Substitutions in a minibinder against a DUF1330 domain-containing protein

The target is a DUF1330 domain-containing protein from Actinomycetes.

Target sequence: MPAYVIVNVDVLDEEAALAYASVAQKSILSHGGRYLVAGSTPEPVEGTWDSSRFVVIEFPDMDRIREWYDSPEYRRAREIREGKVRVGMLFVEGAPPEGFSLPAQDPSGGPRAEPRPERGEGRPAPKSC

Starting minibinder sequence: NNEPFDFDAMEKFHKSILRKLRAGKIPRSALEREFLAERDRQGRLNSKAYPLYQYEYNILFRQ

Backbone model:
């Protein structure tokens, strides 16, 4: 399942923010991340939101996000941003990507409906139609 | 394209733009256009470069 890092960024020092961005971007790409939103300012519509810049990064899964966040490369980026760039950061699991297909069910699926049956037993893939 | 992205070139470029912005001798709009042109040029060479330059552009020129 793809997973996402969602970041709200408040830039206090532009030079430090560029230095952070360079190191962070390198760490993200090396861990399989891809930018979907690259620091644009959101338009709030409903509710109370921090209107600071948003970053959205797609990773292959949640485990890859955790490896990236705990990596020496990203720890170096965190040192650069300390006191210079404030971030709020969330990790969230996404939906299956387009073209994802469920496994075919086994047509011999568990016990047939019993003599008075209903389906309901544990199961192999369904029959193809 | 399969070439690794050149982070050093991007860093050199944004430092040059920041220096020119701080000096105040070139109109901000001209520097903004220069940055966008470089983003587009790099994106044509490597599609992964586009969002990286876009992020730095947003830091420098957008609220």
């Amino acid at each position: 399942m793809p997973a996402y890092v969602i970041v709200n960024v408040d830039v206090l020092d532009e030079e430090a923010a560029l230095a952070y961005a360079s190191v962070a971007q390198k760490s993200i790409l090396s861990h399989g991340g891809r930018y979907l939103v690259a620091g644009s300012t959101p338009e709030p519509v409903e509710g109370t939101w921090d209107s600071s810049r948003f970053v959205v990064i797609e990773f292959p899964d949640m485990d890859r996000i955790r490896e990236w966040y705990d990596s020496p490369e990203y720890r170096r980026a965190r040192e650069i941003r300390e006191g210079k760039v404030r971030v709020g950061m969330l990790f969230v699991e996404g939906a299956p990507p387009e073209g994802f297909s469920l496994p075919a069910q086994d047509p011999s699926g568990g016990p047939r409906a019993e003599p008075r049956p209903e389906r309901g037993e544990g199961r192999p893939a369904p029959k193809s139609c | 394209n399969n070439e690794p992205f050149d982070f050093d070139a991007m860093e050199k470029f944004h430092k040059s733009i920041l220096r020119k912005l701080r000096a105040g001798k070139i109109p901000r709009s001209a520097l903004e256009r220069e940055f966008l042109a470089e983003r587009d040029r790099q994106g044509r060479l490597n599609s992964k470069a586009y969002p990286l330059y876009q992020y730095e552009y947003n830091i420098l020129f957008r609220q």

Every structure and every change in binding described here is a computational prediction, and none has been checked by measurement.

1. Q: What happens when the starting binder has methionine in place of Leu52 and serine in place of Gln63? A: Predicted affinity stays about the same, and the starting design remains the running best. In binder helix 3, Met52 keeps leucine's packing against target Gln25 and Tyr35 and its backbone hydrogen bond to Gln25, while also reaching target Leu29. At the binder's C-terminus, Ser63 retains the backbone hydrogen bond to target Thr41. Backbone bonds need no particular side chain, which may explain the tolerance.

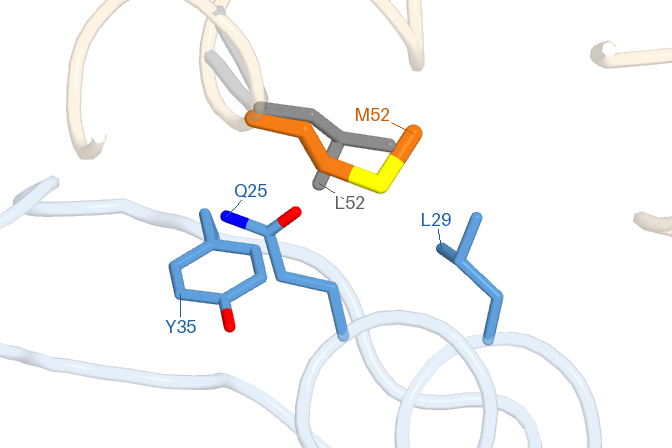
Methionine (orange, the new side chain) in place of binder Leu52 (gray, the old one), with target Gln25, Leu29 and Tyr35 in blue. These views use one predicted model apiece and draw its polar contacts as dashes; a bond that most other predictions lack is treated as absent in the text.

2. Q: How does the binder fare with histidine in place of Glu56, in helix 3? A: The predicted effect is neutral, so the substitution is not kept. Glutamate lies against target Leu18 and hydrogen-bonds to target Ser22. Histidine touches target Leu18, Ala21 and Ser22 and bonds to Gln25 instead, while the binder's own Leu18 meets target Leu18. Exchanging one hydrogen-bond partner for another may be a roughly even trade.

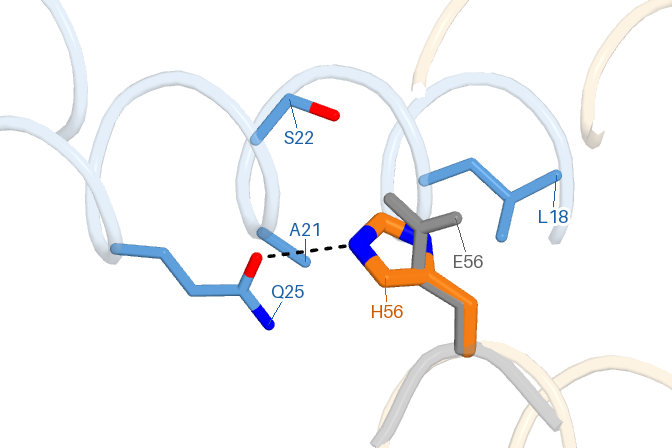
Histidine in place of binder Glu56, with target Leu18, Ala21, Ser22 and Gln25.

3. Q: What about glutamine in place of binder Glu56? A: Predicted affinity rises, and this mutant becomes the running best. Glutamine preserves the contact with target Leu18 and the hydrogen bond to target Ser22, and adds a bond to target Gln25. Binder Leu52 also reaches target Leu29. Unlike a carboxylate, an amide can both donate and accept hydrogen bonds, which plausibly suits these uncharged polar partners.

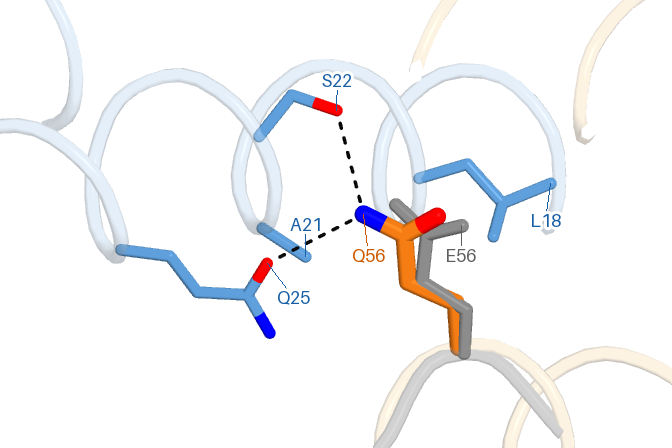
Glutamine in place of binder Glu56, with target Leu18, Ala21, Ser22 and Gln25.

4. Q: What follows from histidine in place of Ile59 and valine in place of Leu60, late in binder helix 3? A: The result is a large predicted loss, and the pair is dropped. In the running best, Ile59 covers target Ala17 and Leu18, and Leu60 also rests on that leucine. The mutant cannot be placed reliably on the target, so its contacts are unknown. A polar ring and a shorter side chain may cover this nonpolar patch poorly, but their effects cannot be separated.

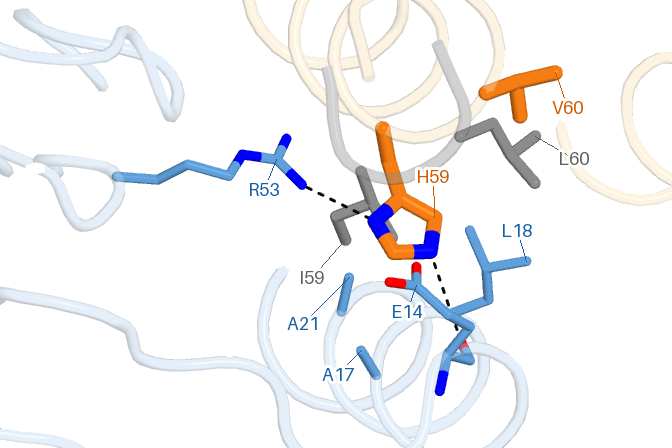
Histidine and valine in place of binder Ile59 and Leu60, with target residues including Ala17 and Leu18.

5. Q: How does glutamate in place of Phe7, in binder helix 1, affect the interface? A: It is computed to be unfavorable, so Phe7 stays. The phenyl ring spans target Gln25, Lys26 and Leu29, whereas glutamate touches only Lys26. Binder Phe5 picks up the contact with Leu29, apparently without making up the difference. This stretch of target helix seems to prefer a broad nonpolar surface to a negative charge, even with a lysine nearby.

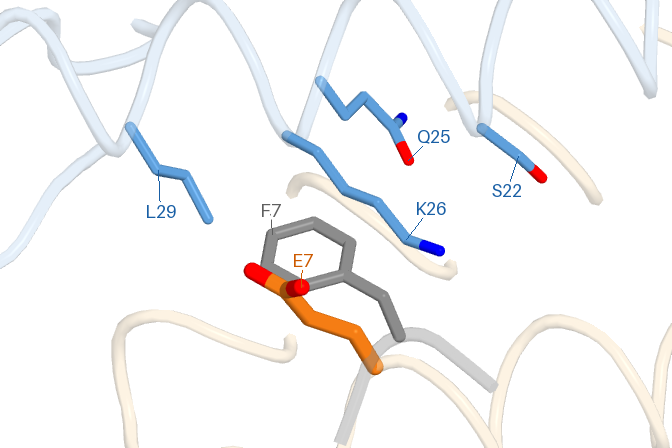
Glutamate in place of binder Phe7, with target Ser22, Gln25, Lys26 and Leu29.

6. Q: What is the effect of serine in place of His14, also in binder helix 1? A: The modelled interface improves greatly, giving a new running best with Ser14 and Gln56. Both histidine and serine touch target Leu18, so the differences lie elsewhere. Binder Phe7 gains a backbone hydrogen bond to target Ser22, binder Met10 meets that serine, and binder Glu11 meets target Ala19. The salt bridge from binder Arg22 to target Glu15 disappears, as do the bonds from binder Gln56 to target Ser22 and Gln25. The smaller side chain probably lets helix 1 settle into a fit that outweighs those losses.

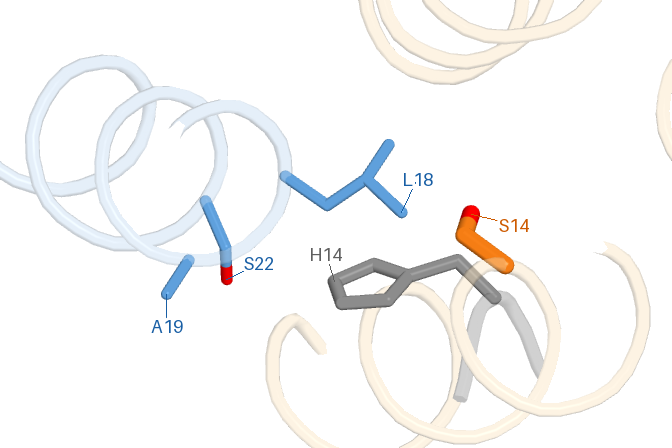
Serine in place of binder His14, with target Leu18, Ala19 and Ser22.

7. Q: What does methionine in place of Gln54 do in binder helix 3? A: Predicted affinity hardly moves, and the running best stands. Glutamine rests against target Ala38, which methionine only grazes. Loosening this contact at no evident cost suggests that the side chain contributes little.

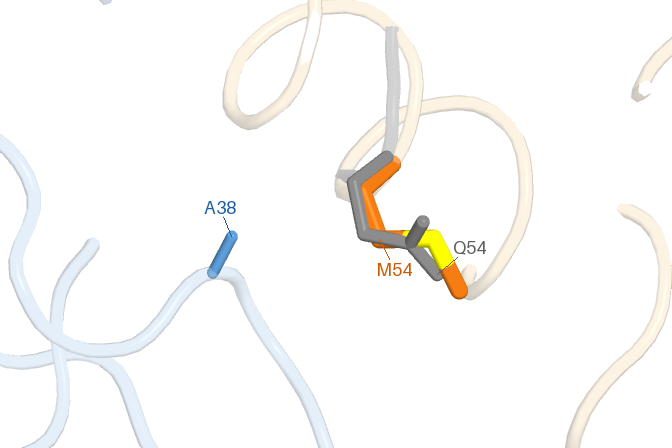
Methionine in place of binder Gln54, with target Ala38.

8. Q: How does the binder respond to leucine in place of Phe5 together with histidine in place of Gln56? A: There is a predicted gain, and both join Ser14 in the running best. In the N-terminal loop, Phe5 has no stable contact, and Leu5 just brushes target Leu29. Gln56 touches target Leu18 and bonds to its backbone, while His56 lies against target Leu18 and Ala21 and bonds to Gln25. Binder Lys15 gains contact with target Leu18, but binder Met10 and Tyr55 lose target Ser22 and Gln25, respectively. Histidine's flat, polar ring may suit this mixed surface, though it makes no difference in mutant 2, and neither substitution is isolated here.

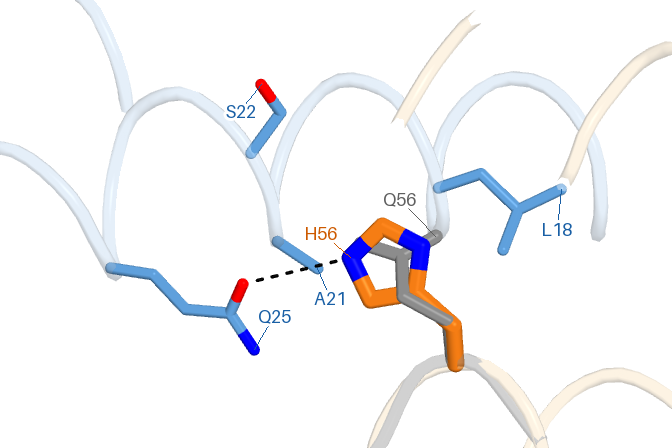
Histidine in place of binder Gln56, with target Leu18, Ala21, Ser22 and Gln25.

9. Q: What comes of tryptophan in place of binder Gln54? A: Computed binding is essentially unchanged, so Gln54 stays. The large ring touches target Ala38, as glutamine does, and finds no further partner. Binder His56 loses contact with target Ala21, and binder Leu60 with target Leu18. Taken with mutant 7, this suggests a permissive position where extra nonpolar bulk brings no net benefit.

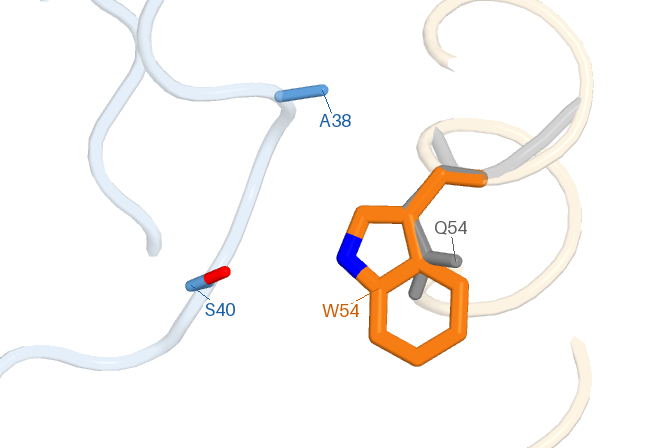
Tryptophan in place of binder Gln54, with target Ala38 and Ser40.

10. Q: What if the binder carries phenylalanine in place of Tyr55 and lysine in place of Arg62? A: The mutant is predicted to be level with the running best and is not kept. In helix 3, phenylalanine fits against the same target residues as tyrosine, namely Ala21, Ala38, Gly39 and Val55, so the hydroxyl appears dispensable. In the C-terminal loop, lysine preserves both the positive charge and the backbone hydrogen bond to target Arg53.

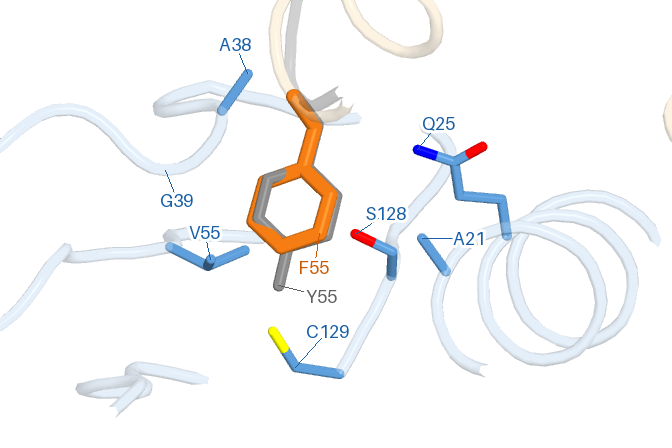
Phenylalanine in place of binder Tyr55, with target residues including Ala21, Ala38, Gly39 and Val55.

11. Q: How does arginine in place of binder Gln63 compare? A: No appreciable change is predicted, and the running best is retained. Either residue makes a backbone hydrogen bond to target Thr41, as serine does in mutant 1. The length and charge of this terminal side chain seem to matter little.

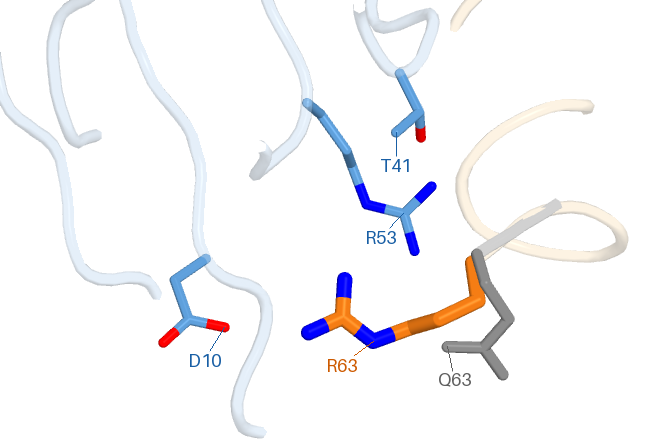
Arginine in place of binder Gln63, with target Asp10, Thr41 and Arg53.

12. Q: What results from isoleucine in place of Asn58 and tryptophan in place of Leu60, in binder helix 3? A: Predicted affinity falls sharply, and neither is carried forward. Isoleucine keeps the contact with target Gly39 and the backbone bond to target Arg53, but cannot reproduce asparagine's hydrogen bond to the backbone of target Ala38. Tryptophan extends beyond target Leu18 to Glu14. In helix 1, binder Phe7 and Glu11 lose their bonds to target Ser22, and Glu11 leaves target Ala19. New contacts, including a salt bridge from binder Arg22 to target Glu15, do not compensate. The missing amide, the added bulk or both could be responsible.

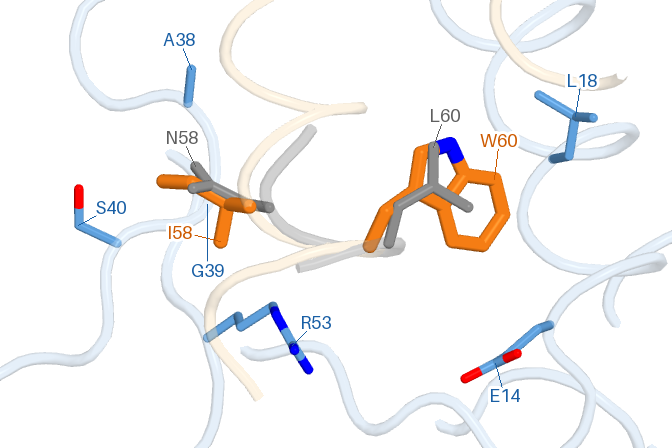
Isoleucine and tryptophan in place of binder Asn58 and Leu60, with target residues including Glu14, Leu18, Ala38, Gly39 and Arg53.

13. Q: What happens with leucine in place of Met10, in binder helix 1? A: The modelled interface is about as good as before, and Met10 stays. Both side chains make only glancing contact with target Gln25, so exchanging one nonpolar residue for another of similar size probably disturbs little.

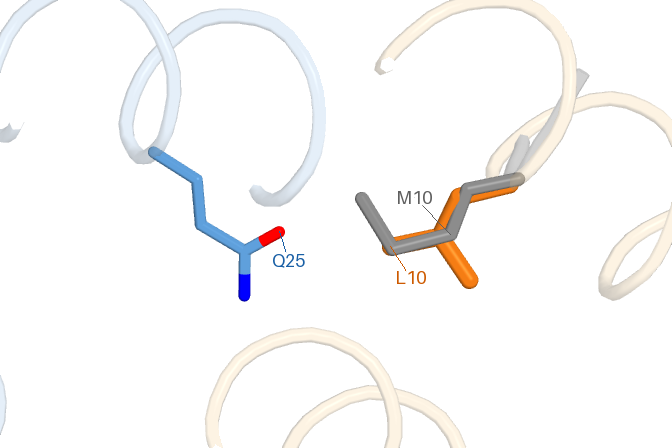
Leucine in place of binder Met10, with target Gln25.

14. Q: How does the binder fare with isoleucine in place of the neighboring Glu11? A: The predicted effect is negative, so glutamate is retained. Glu11 lies against target Ala19 and Ser22 and hydrogen-bonds to the serine. Isoleucine touches target Leu18 and Ser22 but offers the hydroxyl no partner. Binder Phe7 also loses its backbone bond to target Ser22, and binder Lys15 leaves target Glu15 and Leu18, while binder Arg22 pairs with Glu15. The polar contact from Glu11 may help hold helix 1 in position.

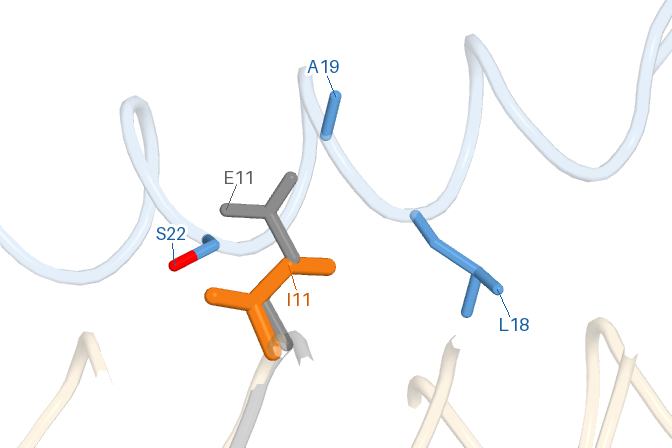
Isoleucine in place of binder Glu11, with target Leu18, Ala19 and Ser22.

15. Q: What about histidine in place of binder Met10? A: The modelled interface deteriorates, and the mutant is set aside. Histidine turns a marginal contact with target Gln25 into a hydrogen bond. Binder Phe7 also reaches target Leu29, and binder His56 bonds to the backbone of target Leu18. However, binder Glu11 loses its bond to target Ser22, and binder Lys15 and His56 lose contact with target Leu18 and Ala21, respectively. Since leucine is tolerated here, the polar ring may gain its bond at its neighbors' expense.

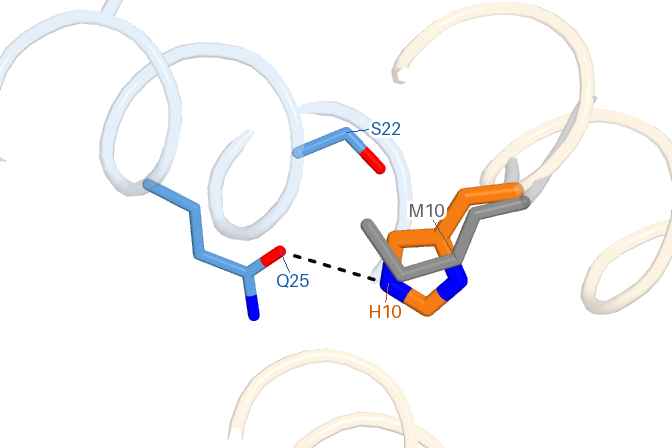
Histidine in place of binder Met10, with target Ser22 and Gln25.

16. Q: What follows when the binder has glutamate in place of Phe7 and leucine in place of Ile59? A: The pair is computed to be strongly unfavorable and is dropped. Glu7 keeps the backbone bond to target Ser22 and the contact with Lys26, but loses the ring's packing against Gln25. Leu59 still covers target Ala17 and Leu18 and also reaches Arg53, while binder His56 leaves target Ala21. Mutant 5 makes glutamate a likely contributor, but leucine's share is unknown.

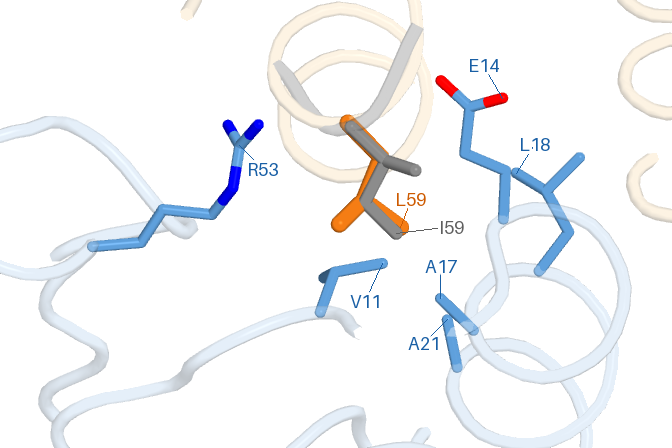
Leucine in place of binder Ile59, with target residues including Ala17, Leu18 and Arg53.

17. Q: What is the effect of tryptophan in place of binder Tyr55? A: Predicted affinity holds about steady, and Tyr55 stays. Tryptophan keeps target Ala38, Gly39 and Val55 and reaches Val9 and Arg53, but both it and binder His56 lose target Ala21. The site seems to accept different aromatic rings, with the larger one redistributing contacts for no net gain.

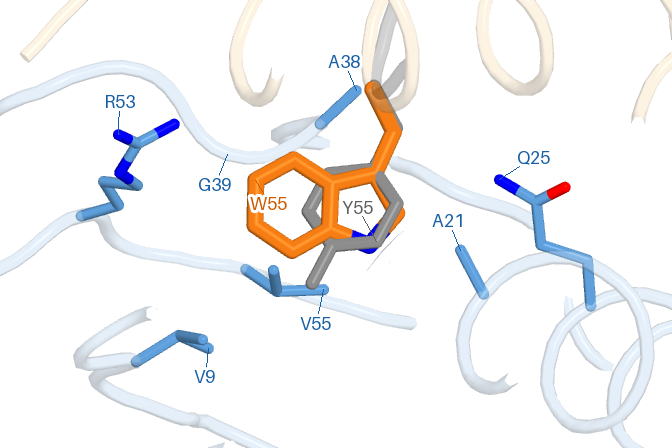
Tryptophan in place of binder Tyr55, with target residues including Val9, Ala21, Ala38, Gly39, Arg53 and Val55.

18. Q: How does valine in place of binder Ile59 compare? A: The computed outcome is neutral, leaving the running best as it is. Valine, one carbon smaller, gives up target Ala17 but stays against target Leu18. A branched nonpolar side chain on that leucine appears to be sufficient.

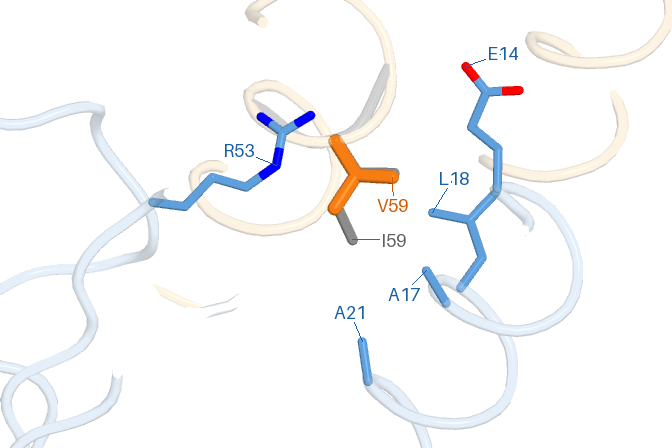
Valine in place of binder Ile59, with target residues including Ala17 and Leu18.

19. Q: What comes of tyrosine in place of binder Leu60? A: A large predicted loss follows, and Leu60 is retained. Leucine sits against target Leu18, which tyrosine scarcely reaches. Binder Phe7 and Glu11 lose their bonds to target Ser22, Glu11 leaves target Ala19, and binder Arg22 pairs with target Glu15. The same pattern accompanies tryptophan in mutant 12, suggesting that a bulky ring at position 60 alters how helix 1 meets the target.

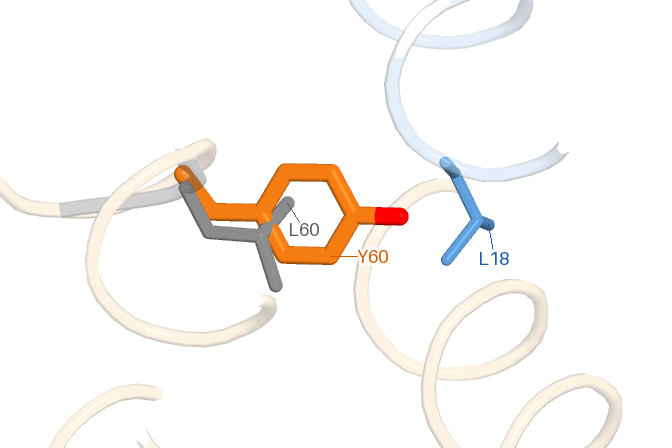
Tyrosine in place of binder Leu60, with target Leu18.

The best design overall is mutant 8, which relative to the start has leucine in place of Phe5, serine in place of His14 and histidine in place of Glu56. Its predicted binding is far better than that of the starting design, and its interface is modelled with confidence.

Final sequence: NNEPLDFDAMEKFSKSILRKLRAGKIPRSALEREFLAERDRQGRLNSKAYPLYQYHYNILFRQ

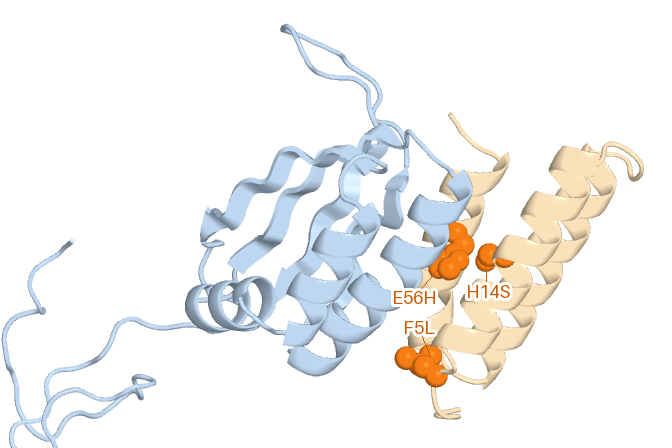
The whole final complex, with the target in pale blue, the binder in pale orange and the side chains that differ from the start as orange spheres.

The predictions favor a binder whose helices 1 and 3 both lie against the target helix bearing Leu18, Ser22 and Gln25. In binder helix 1, they favor phenylalanine at position 7 against target Gln25 and Lys26, a hydrogen-bonding glutamate at 11 for target Ser22, and a small residue such as serine at 14 beside target Leu18. Methionine or leucine suits position 10.

In binder helix 3, they favor leucine or methionine at 52, an aromatic ring at 55, and histidine or glutamine at 56 to combine packing with hydrogen bonding. Isoleucine or valine at 59 and leucine at 60 cover target Leu18. Binder Asn58 is worth keeping for its bond to the backbone of target Ala38, although its contribution is not isolated. Binder positions 54 and 63 accept varied side chains.

The predictions argue against glutamate at binder position 7, histidine at 10 or 14, isoleucine at 11, a bulky aromatic at 60, and histidine at 59 combined with valine at 60. They also disfavor gaining a new hydrogen bond or salt bridge at the cost of the bonds between binder helix 1 and target Ser22.